# Fitting a two-helix minibinder to an ImmA/IrrE peptidase

How do you grip a surface where greasy side chains sit among charges and exposed backbone? Covering a leucine can pay off, but covering a polar group costs it its water, and the binder must offer something in return. That is the problem at this site on an ImmA/IrrE family metallo-endopeptidase from an unclassified Cytobacillus.

The target sequence: MSPYEILLSEYEQSIHIKETNLDYDLKGLYHDGKILIDKSITEVNKYCILAEEIGHHFKTVGVIVKQNTLNDIKQENRGREWGYNKIFSLEQLIEAKEAGCLTKYEVIDFLNITEEFYEETIQFYFNKYGKYVHTDNHTIYFEPLNIVRNRDING

The starting binder, 81 residues long: GLTEAEKADIREVASILRGGLAVRQTKLANAQALLHEYETSPEREAYRDDIKLVAKAISEYETLIPKIQLNIARLENMLAN

Predicted starting complex, target first:
Amino acid sequence: MSPYEILLSEYEQSIHIKETNLDYDLKGLYHDGKILIDKSITEVNKYCILAEEIGHHFKTVGVIVKQNTLNDIKQENRGREWGYNKIFSLEQLIEAKEAGCLTKYEVIDFLNITEEFYEETIQFYFNKYGKYVHTDNHTIYFEPLNIVRNRDING
Amino acid sequence: GLTEAEKADIREVASILRGGLAVRQTKLANAQALLHEYETSPEREAYRDDIKLVAKAISEYETLIPKIQLNIARLENMLAN
Repeated sequence: MSPYEILLSEYEQSIHIKETNLDYDLKGLYHDGKILIDKSITEVNKYCILAEEIGHHFKTVGVIVKQNTLNDIKQENRGREWGYNKIFSLEQLIEAKEAGCLTKYEVIDFLNITEEFYEETIQFYFNKYGKYVHTDNHTIYFEPLNIVRNRDING
Repeated sequence: GLTEAEKADIREVASILRGGLAVRQTKLANAQALLHEYETSPEREAYRDDIKLVAKAISEYETLIPKIQLNIARLENMLAN
């Protein structure tokens, strides 16, 4: 099963997910517990779109009734962040490094994501952590992406 | 021609798109009003980060809404013919 098919199977019983033809560069849409995905885009693109729309489901439920516009916008951003953390986590970056991925395009291929999704997620992590973040065993630099083991930094 | 099953499917998709459009149009209007409130506030400098966030959201809604509208129009044309 592709990464897309695995993600779809995980959520299709709790979220109404429908592939349909969408034109005019509309690749997906979430509304009221329903997700539309353009059936004509690549499976890699569908995977990224589905992760984003599932994030909107979990992070925006109930926001409309609060009627606080700034909080609505922040909840939508948290929905996108859910997608980043689901399919492009810091742990998955470390897995890509340990698998021998060195370049952006090797990481994209390893994680089965689009270049657009990669760029959005790297920008998100850079805004959140700055130039780098320390984990228990690795340090991750975001511009340009570089992942090093902590024990290798002073050696 | 379209079968009745195909028409039912198109109506379902159009219904979802219309709901999504209405919500996003409301969110755009609310964001525009909030941005105006921030920009005319004597304390607008204190809101500078929020202003950037709201302006970005407005731009995203403005990009998305026409795409939804065009898809609705396409589906309605398919049902009419």

The binder's first helix runs across the target's strands, while its second reaches from a target helix to a loop carrying D23, Y24 and D25. Each mutant is built on the best design so far and compared with it. Every structure and binding outcome here is a prediction, with no measurement behind it.

## G19D, I68K and N71K

Together, these swaps are predicted to diminish binding. In the starting design, G19 grazes target H31, I68 rests on target L26 and L29, and N71 hydrogen-bonds to the backbone of target D23. The mutant has no reliable pose to inspect, though putting charges into such close quarters is a plausible cost.

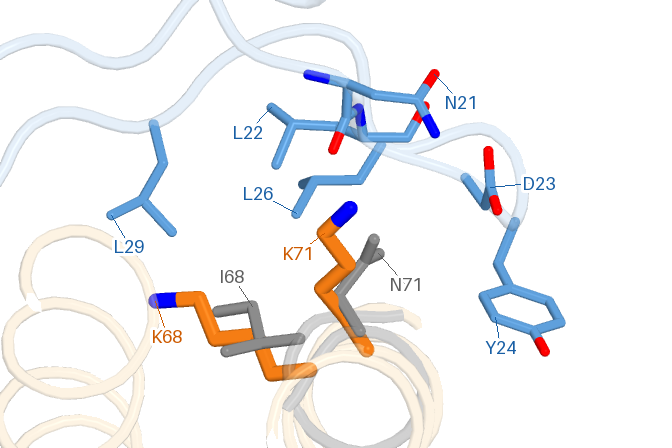
N71K and I68K laid onto the earlier design's pose near target L22, D23, L26 and L29, with old side chains gray, new ones orange and target residues blue. Here and below, any dashes link polar atoms that lie close in one sampled model; the text counts only contacts that most of the models share.

## L17A, L34A and N71D

Computed binding goes down with this trio, and the pose is uncertain. The alanines shorten leucines that covered target L36 (from position 17) and target T69 and L70 (from position 34). D71 would put a negative charge beside target D23. Any of these could contribute.

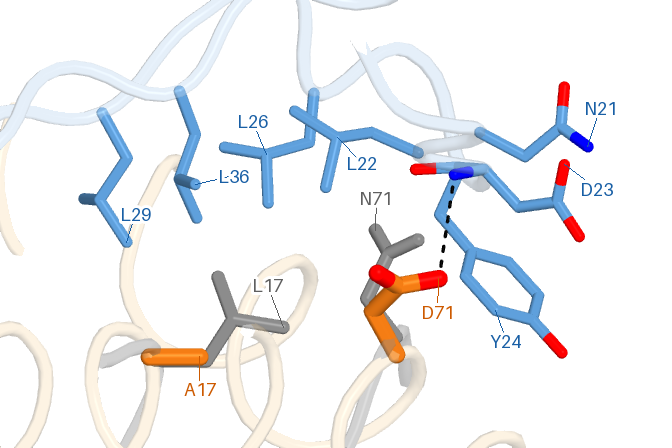
N71D and L17A, with target L22, D23, Y24 and L36.

## L34F, Y61L and L70F

This combination is predicted to boost binding and becomes the best design so far. F34 keeps contact with target T69 but leaves target L70, and L61 gives up the tyrosine's hydrogen bond to target E76. F70 spreads over target D23 as well as Y24, and binder K67 also reaches Y24. With contacts both gained and lost, no single swap can claim the credit.

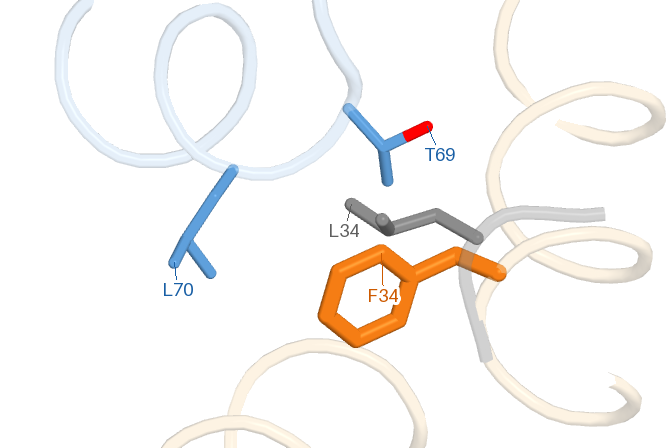
L34F beside target T69 and L70.

## I16Y and R74M

The pair sends computed binding down. Y16 keeps the isoleucine's contacts with target K34 and L36 and adds a hydrogen bond to target H16, but binder E12 loses its links to target H16 and K18. The larger ring may be displacing its neighbor. Meanwhile, M74 gives up the arginine's salt bridge to target D23 and hydrogen bond to the backbone of target N21.

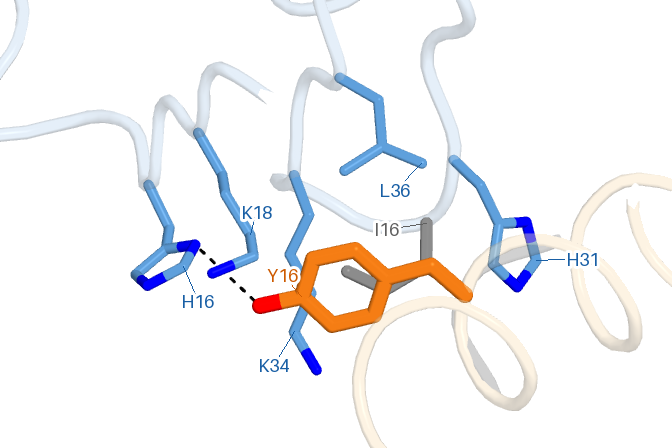
I16Y among target H16, K18, K34 and L36.

## F70L

Restoring the leucine leaves computed binding about the same, and F70 stays. L70 still lies against target Y24, though no longer against D23. The ring appears dispensable, which suggests that the earlier triple mutant owed its gain more to position 34 or 61.

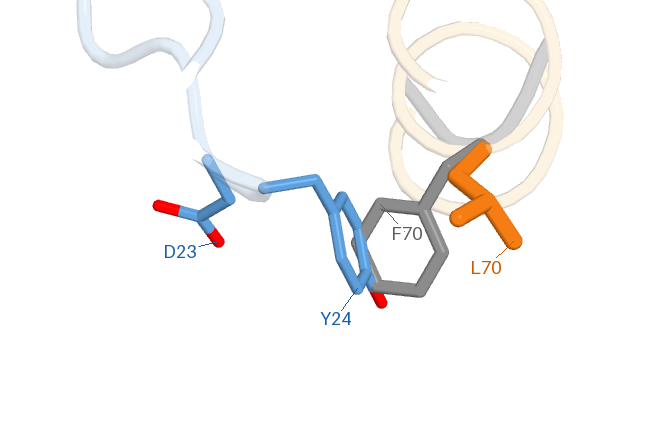
F70L next to target D23 and Y24.

## A57F

On its own, A57F is predicted to diminish binding. The ring touches target D72 in addition to the I73 that alanine covered, but binder V54 loses I73 and binder K27 loses its salt bridge to target E76. A small side chain probably lets the helices sit closer.

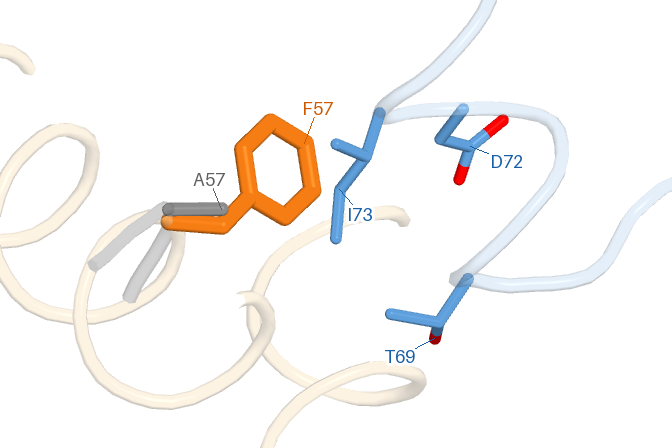
A57F against target T69, D72 and I73.

## A14L, N30D and R74M

Computed binding holds roughly level, and the swaps are not kept. Position 14 has no lasting target contact either way, D30 loses the asparagine's backbone hydrogen bond with target T69, and M74 again lets go of the target loop. Unless the other swaps compensate, R74 matters less than its contacts suggest, making I16Y the likelier culprit in the earlier pair.

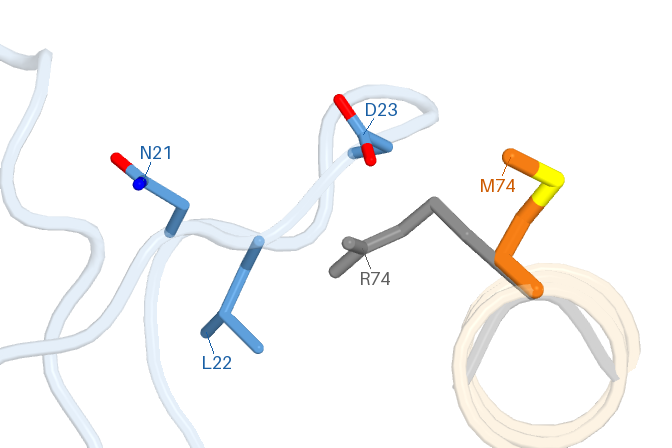
R74M near target N21, L22 and D23.

## D9S and N30A

Computed binding goes up, and both swaps carry forward. S9 replaces a salt bridge to target K18 with a hydrogen bond, while A30 gives up the backbone hydrogen bond with target T69 and only brushes it. The contacts do not explain the gain. Alanine's preference for helices might help, but neither swap is tested alone.

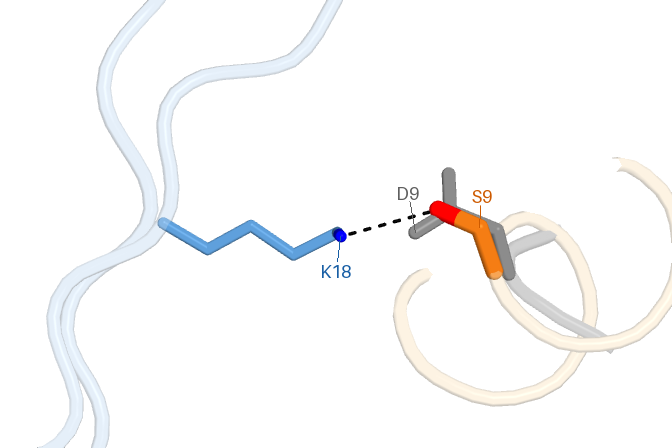
D9S beside target K18.

## N71F

Phenylalanine here is predicted to diminish binding. It spreads across target L22, D23, Y24 and L26, but cannot make the asparagine's hydrogen bond to the D23 backbone. Binder K67 and R74 lose their own hydrogen bonds to the loop's backbone too. The added surface apparently fails to repay the lost polar fit.

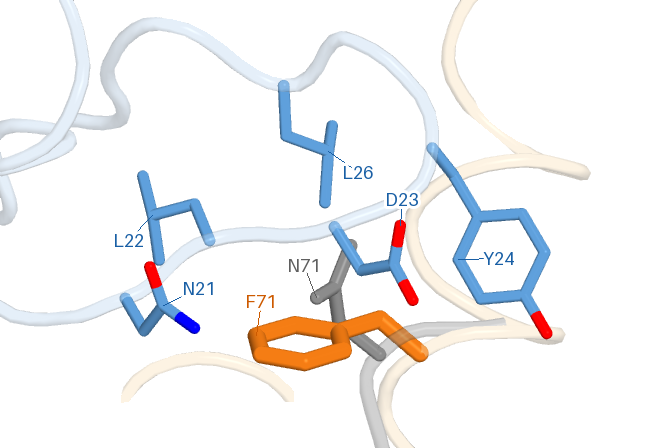
N71F against the target loop, including L22, D23, Y24 and L26.

## E12A, G19S and L53K

With these swaps, computed binding falls. A12 abandons the glutamate's hydrogen bond to target H16 and salt bridge to target K18. Binder K53 only skims target I73 and N77, where leucine nestled against I73 and K74. S19 gains contact with target H31, seemingly too little to offset the losses.

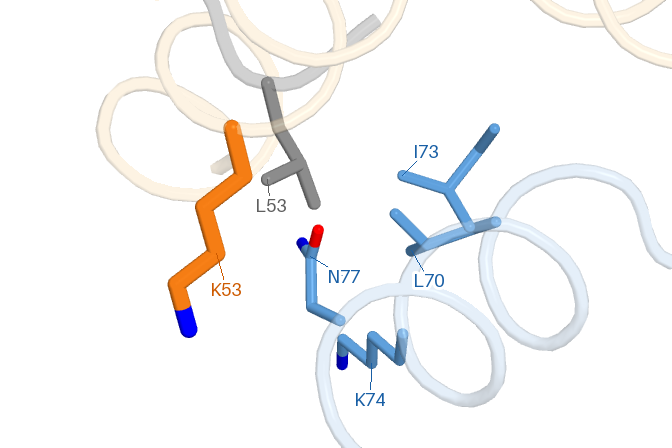
L53K near target L70, I73, K74 and N77.

## L53M and I68R

This pair is predicted to diminish binding sharply, and no trustworthy pose emerges. Methionine is a fairly mild replacement for the leucine on target I73 and K74, whereas arginine puts a charge where I68 covered target L29. That makes I68R the stronger suspect, in line with the earlier mutant containing I68K, though neither is isolated.

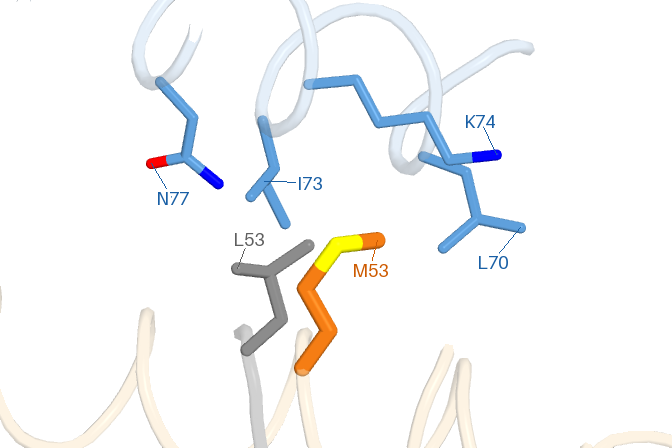
L53M with target L70, I73, K74 and N77.

## S9I and N71R

Computed binding drops steeply. R71 forms a salt bridge with target D23 and hydrogen bonds to the backbone of target N21 and L22, replacing the asparagine's bond to the D23 backbone. I9 loses the hydrogen bond to target K18, and binder V13 comes away from target K18 and L36. The arginine's new contacts may come at the expense of the overall fit.

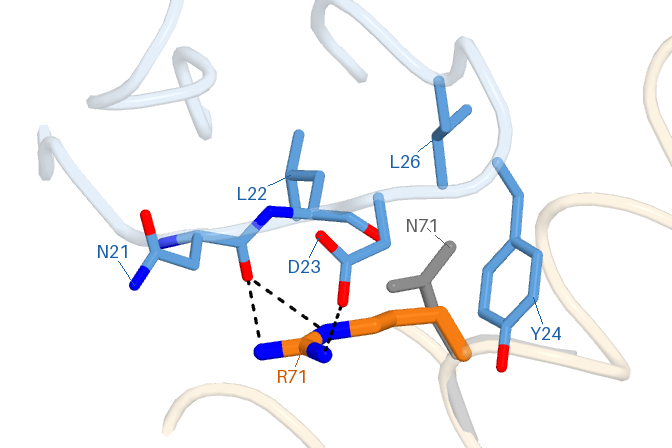
N71R among target N21, L22, D23 and Y24.

## D50E

Lengthening this acidic side chain is predicted to diminish binding. Both aspartate and glutamate lie against target L70, so the contacts offer no clear explanation.

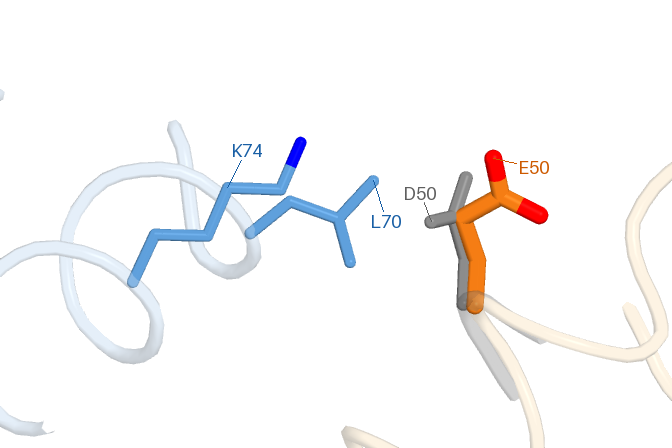
D50E beside target L70 and K74.

## T26Y

Computed binding is essentially unchanged, so T26 remains. The threonine grazes target I64, while the tyrosine settles against target V65. This extra contact seems to be worth little.

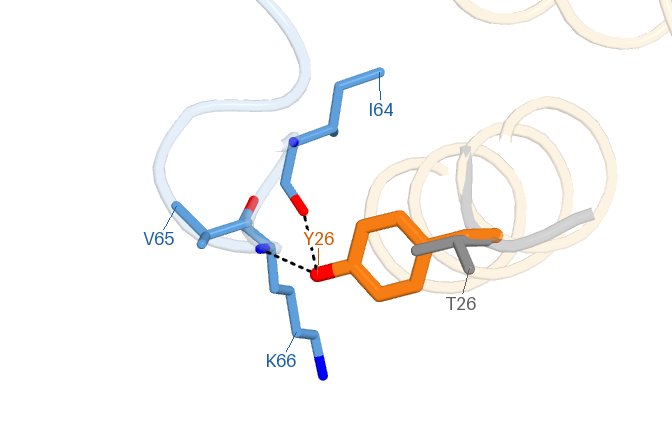
T26Y near target I64, V65 and K66.

## F70Y

Adding a hydroxyl makes no real difference to predicted binding, and F70 is retained. Y70 covers the same target residues, D23 and Y24, without a new hydrogen bond. Leucine, phenylalanine and tyrosine all appear to serve here.

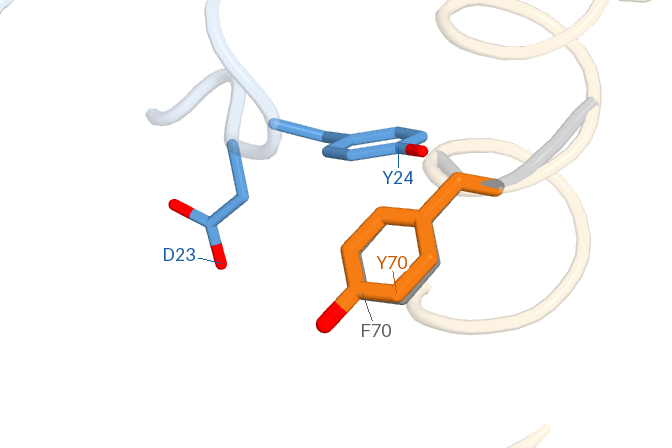
F70Y against target D23 and Y24.

## E12N and F70L

Here computed binding goes far down. N12 loses the glutamate's hold on target H16 and K18, and binder L70 touches only target Y24. The pose shifts, separating binder V13 from target L36, N71 from target L22 and R74 from its salt bridge with target D23. Since F70L alone was neutral in an earlier design, E12N is the likely cause: asparagine has neither the reach nor the charge of glutamate.

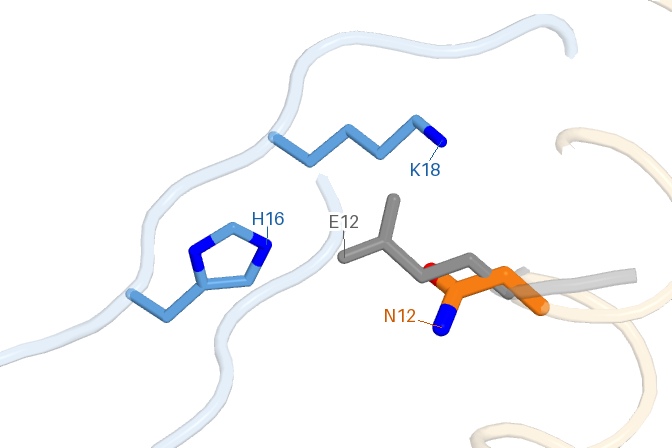
E12N beside target H16 and K18.

## F34E

This single swap is predicted to boost binding greatly, giving a new best design so far. Phenylalanine simply leaned on target T69. Glutamate lies against target N68 and T69 and hydrogen-bonds to both the backbone and side chain of T69. That threonine sits at the start of a helix, where free backbone NH groups welcome a carboxylate, so E34 plausibly acts as a cap.

Nearby contacts rearrange as well. Binder A31 and V54 settle on target T69 and binder L53 on target L70, while L53 and V54 leave target I73.

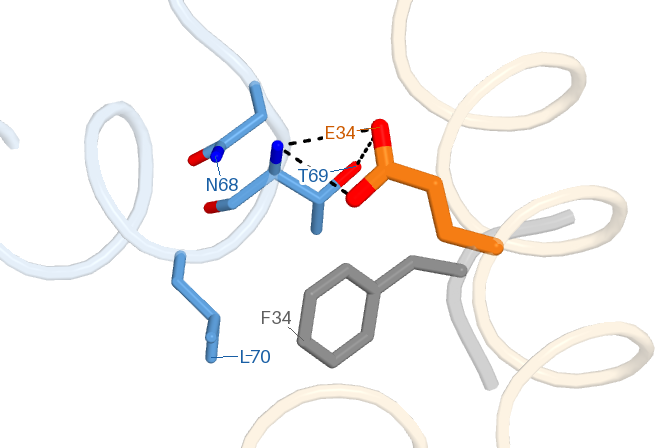
F34E with target N68, T69 and L70.

## K27Y, A31S and K67L

Computed binding declines with this set. Y27 makes only glancing contact with the target, much like the lysine, and S31 loosens the alanine's contact with target T69. L67 still touches target Y24 and L26 but loses the salt bridge and backbone hydrogen bond to target D25. That loss is a reasonable suspect, although the swaps are not separated.

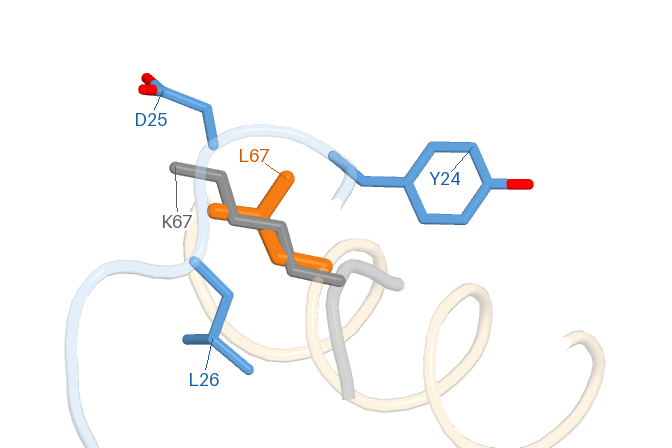
K67L near target Y24, D25 and L26.

## P42A, L61R and L64R

Predicted binding stays about where it was, and none of these is adopted. Position 42, in the binder's loop, remains away from the target. Where the leucines made little or no contact, R61 forms salt bridges with target D72 and E76, and R64 pairs with target E53 and the backbone of target G28. However, binder A31 leaves target T69, and K67 loses its hydrogen bond to the target D25 backbone. These losses, plus the cost of stripping water from charges, may cancel the gains.

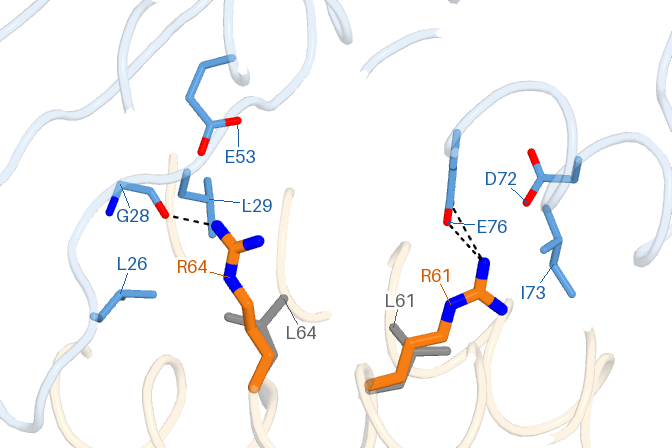
L64R and L61R, with target L26, G28, E53, D72 and E76.

## What this target wants

The best design overall is the F34E mutant, which differs from the start by D9S, N30A, L34E, Y61L and L70F. Its computed binding is far better than the starting design's, and its interface is confidently predicted.

The final sequence: GLTEAEKASIREVASILRGGLAVRQTKLAAAQAELHEYETSPEREAYRDDIKLVAKAISELETLIPKIQFNIARLENMLAN

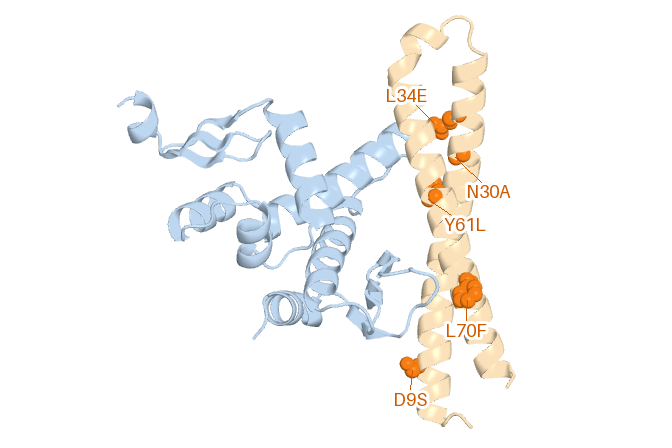
The final complex, with the target pale blue, the binder pale orange and side chains that differ from the start as orange spheres.

Above all, the predictions favor glutamate at binder position 34, hydrogen-bonded to target T69. They also favor glutamate at 12, facing target H16 and K18, and asparagine at 71, meeting the backbone of target D23. K67 looks worth keeping opposite target D25, on less direct evidence.

Between these polar anchors, the modelled interface uses aliphatic side chains: binder V13, I16 and L17 over target L36, binder I68 on target L29, and binder L53 and V54 on target L70. Position 57 does better with alanine than phenylalanine, and 50 with aspartate than glutamate. Position 70 accepts leucine or an aromatic ring, and 26 and 74 appear forgiving.

The predictions argue against bulk at 57 or 71, shortening E12 and, more tentatively, positive charge at 68. Extra rings and salt bridges do not reliably raise computed binding, especially when they unseat neighboring contacts.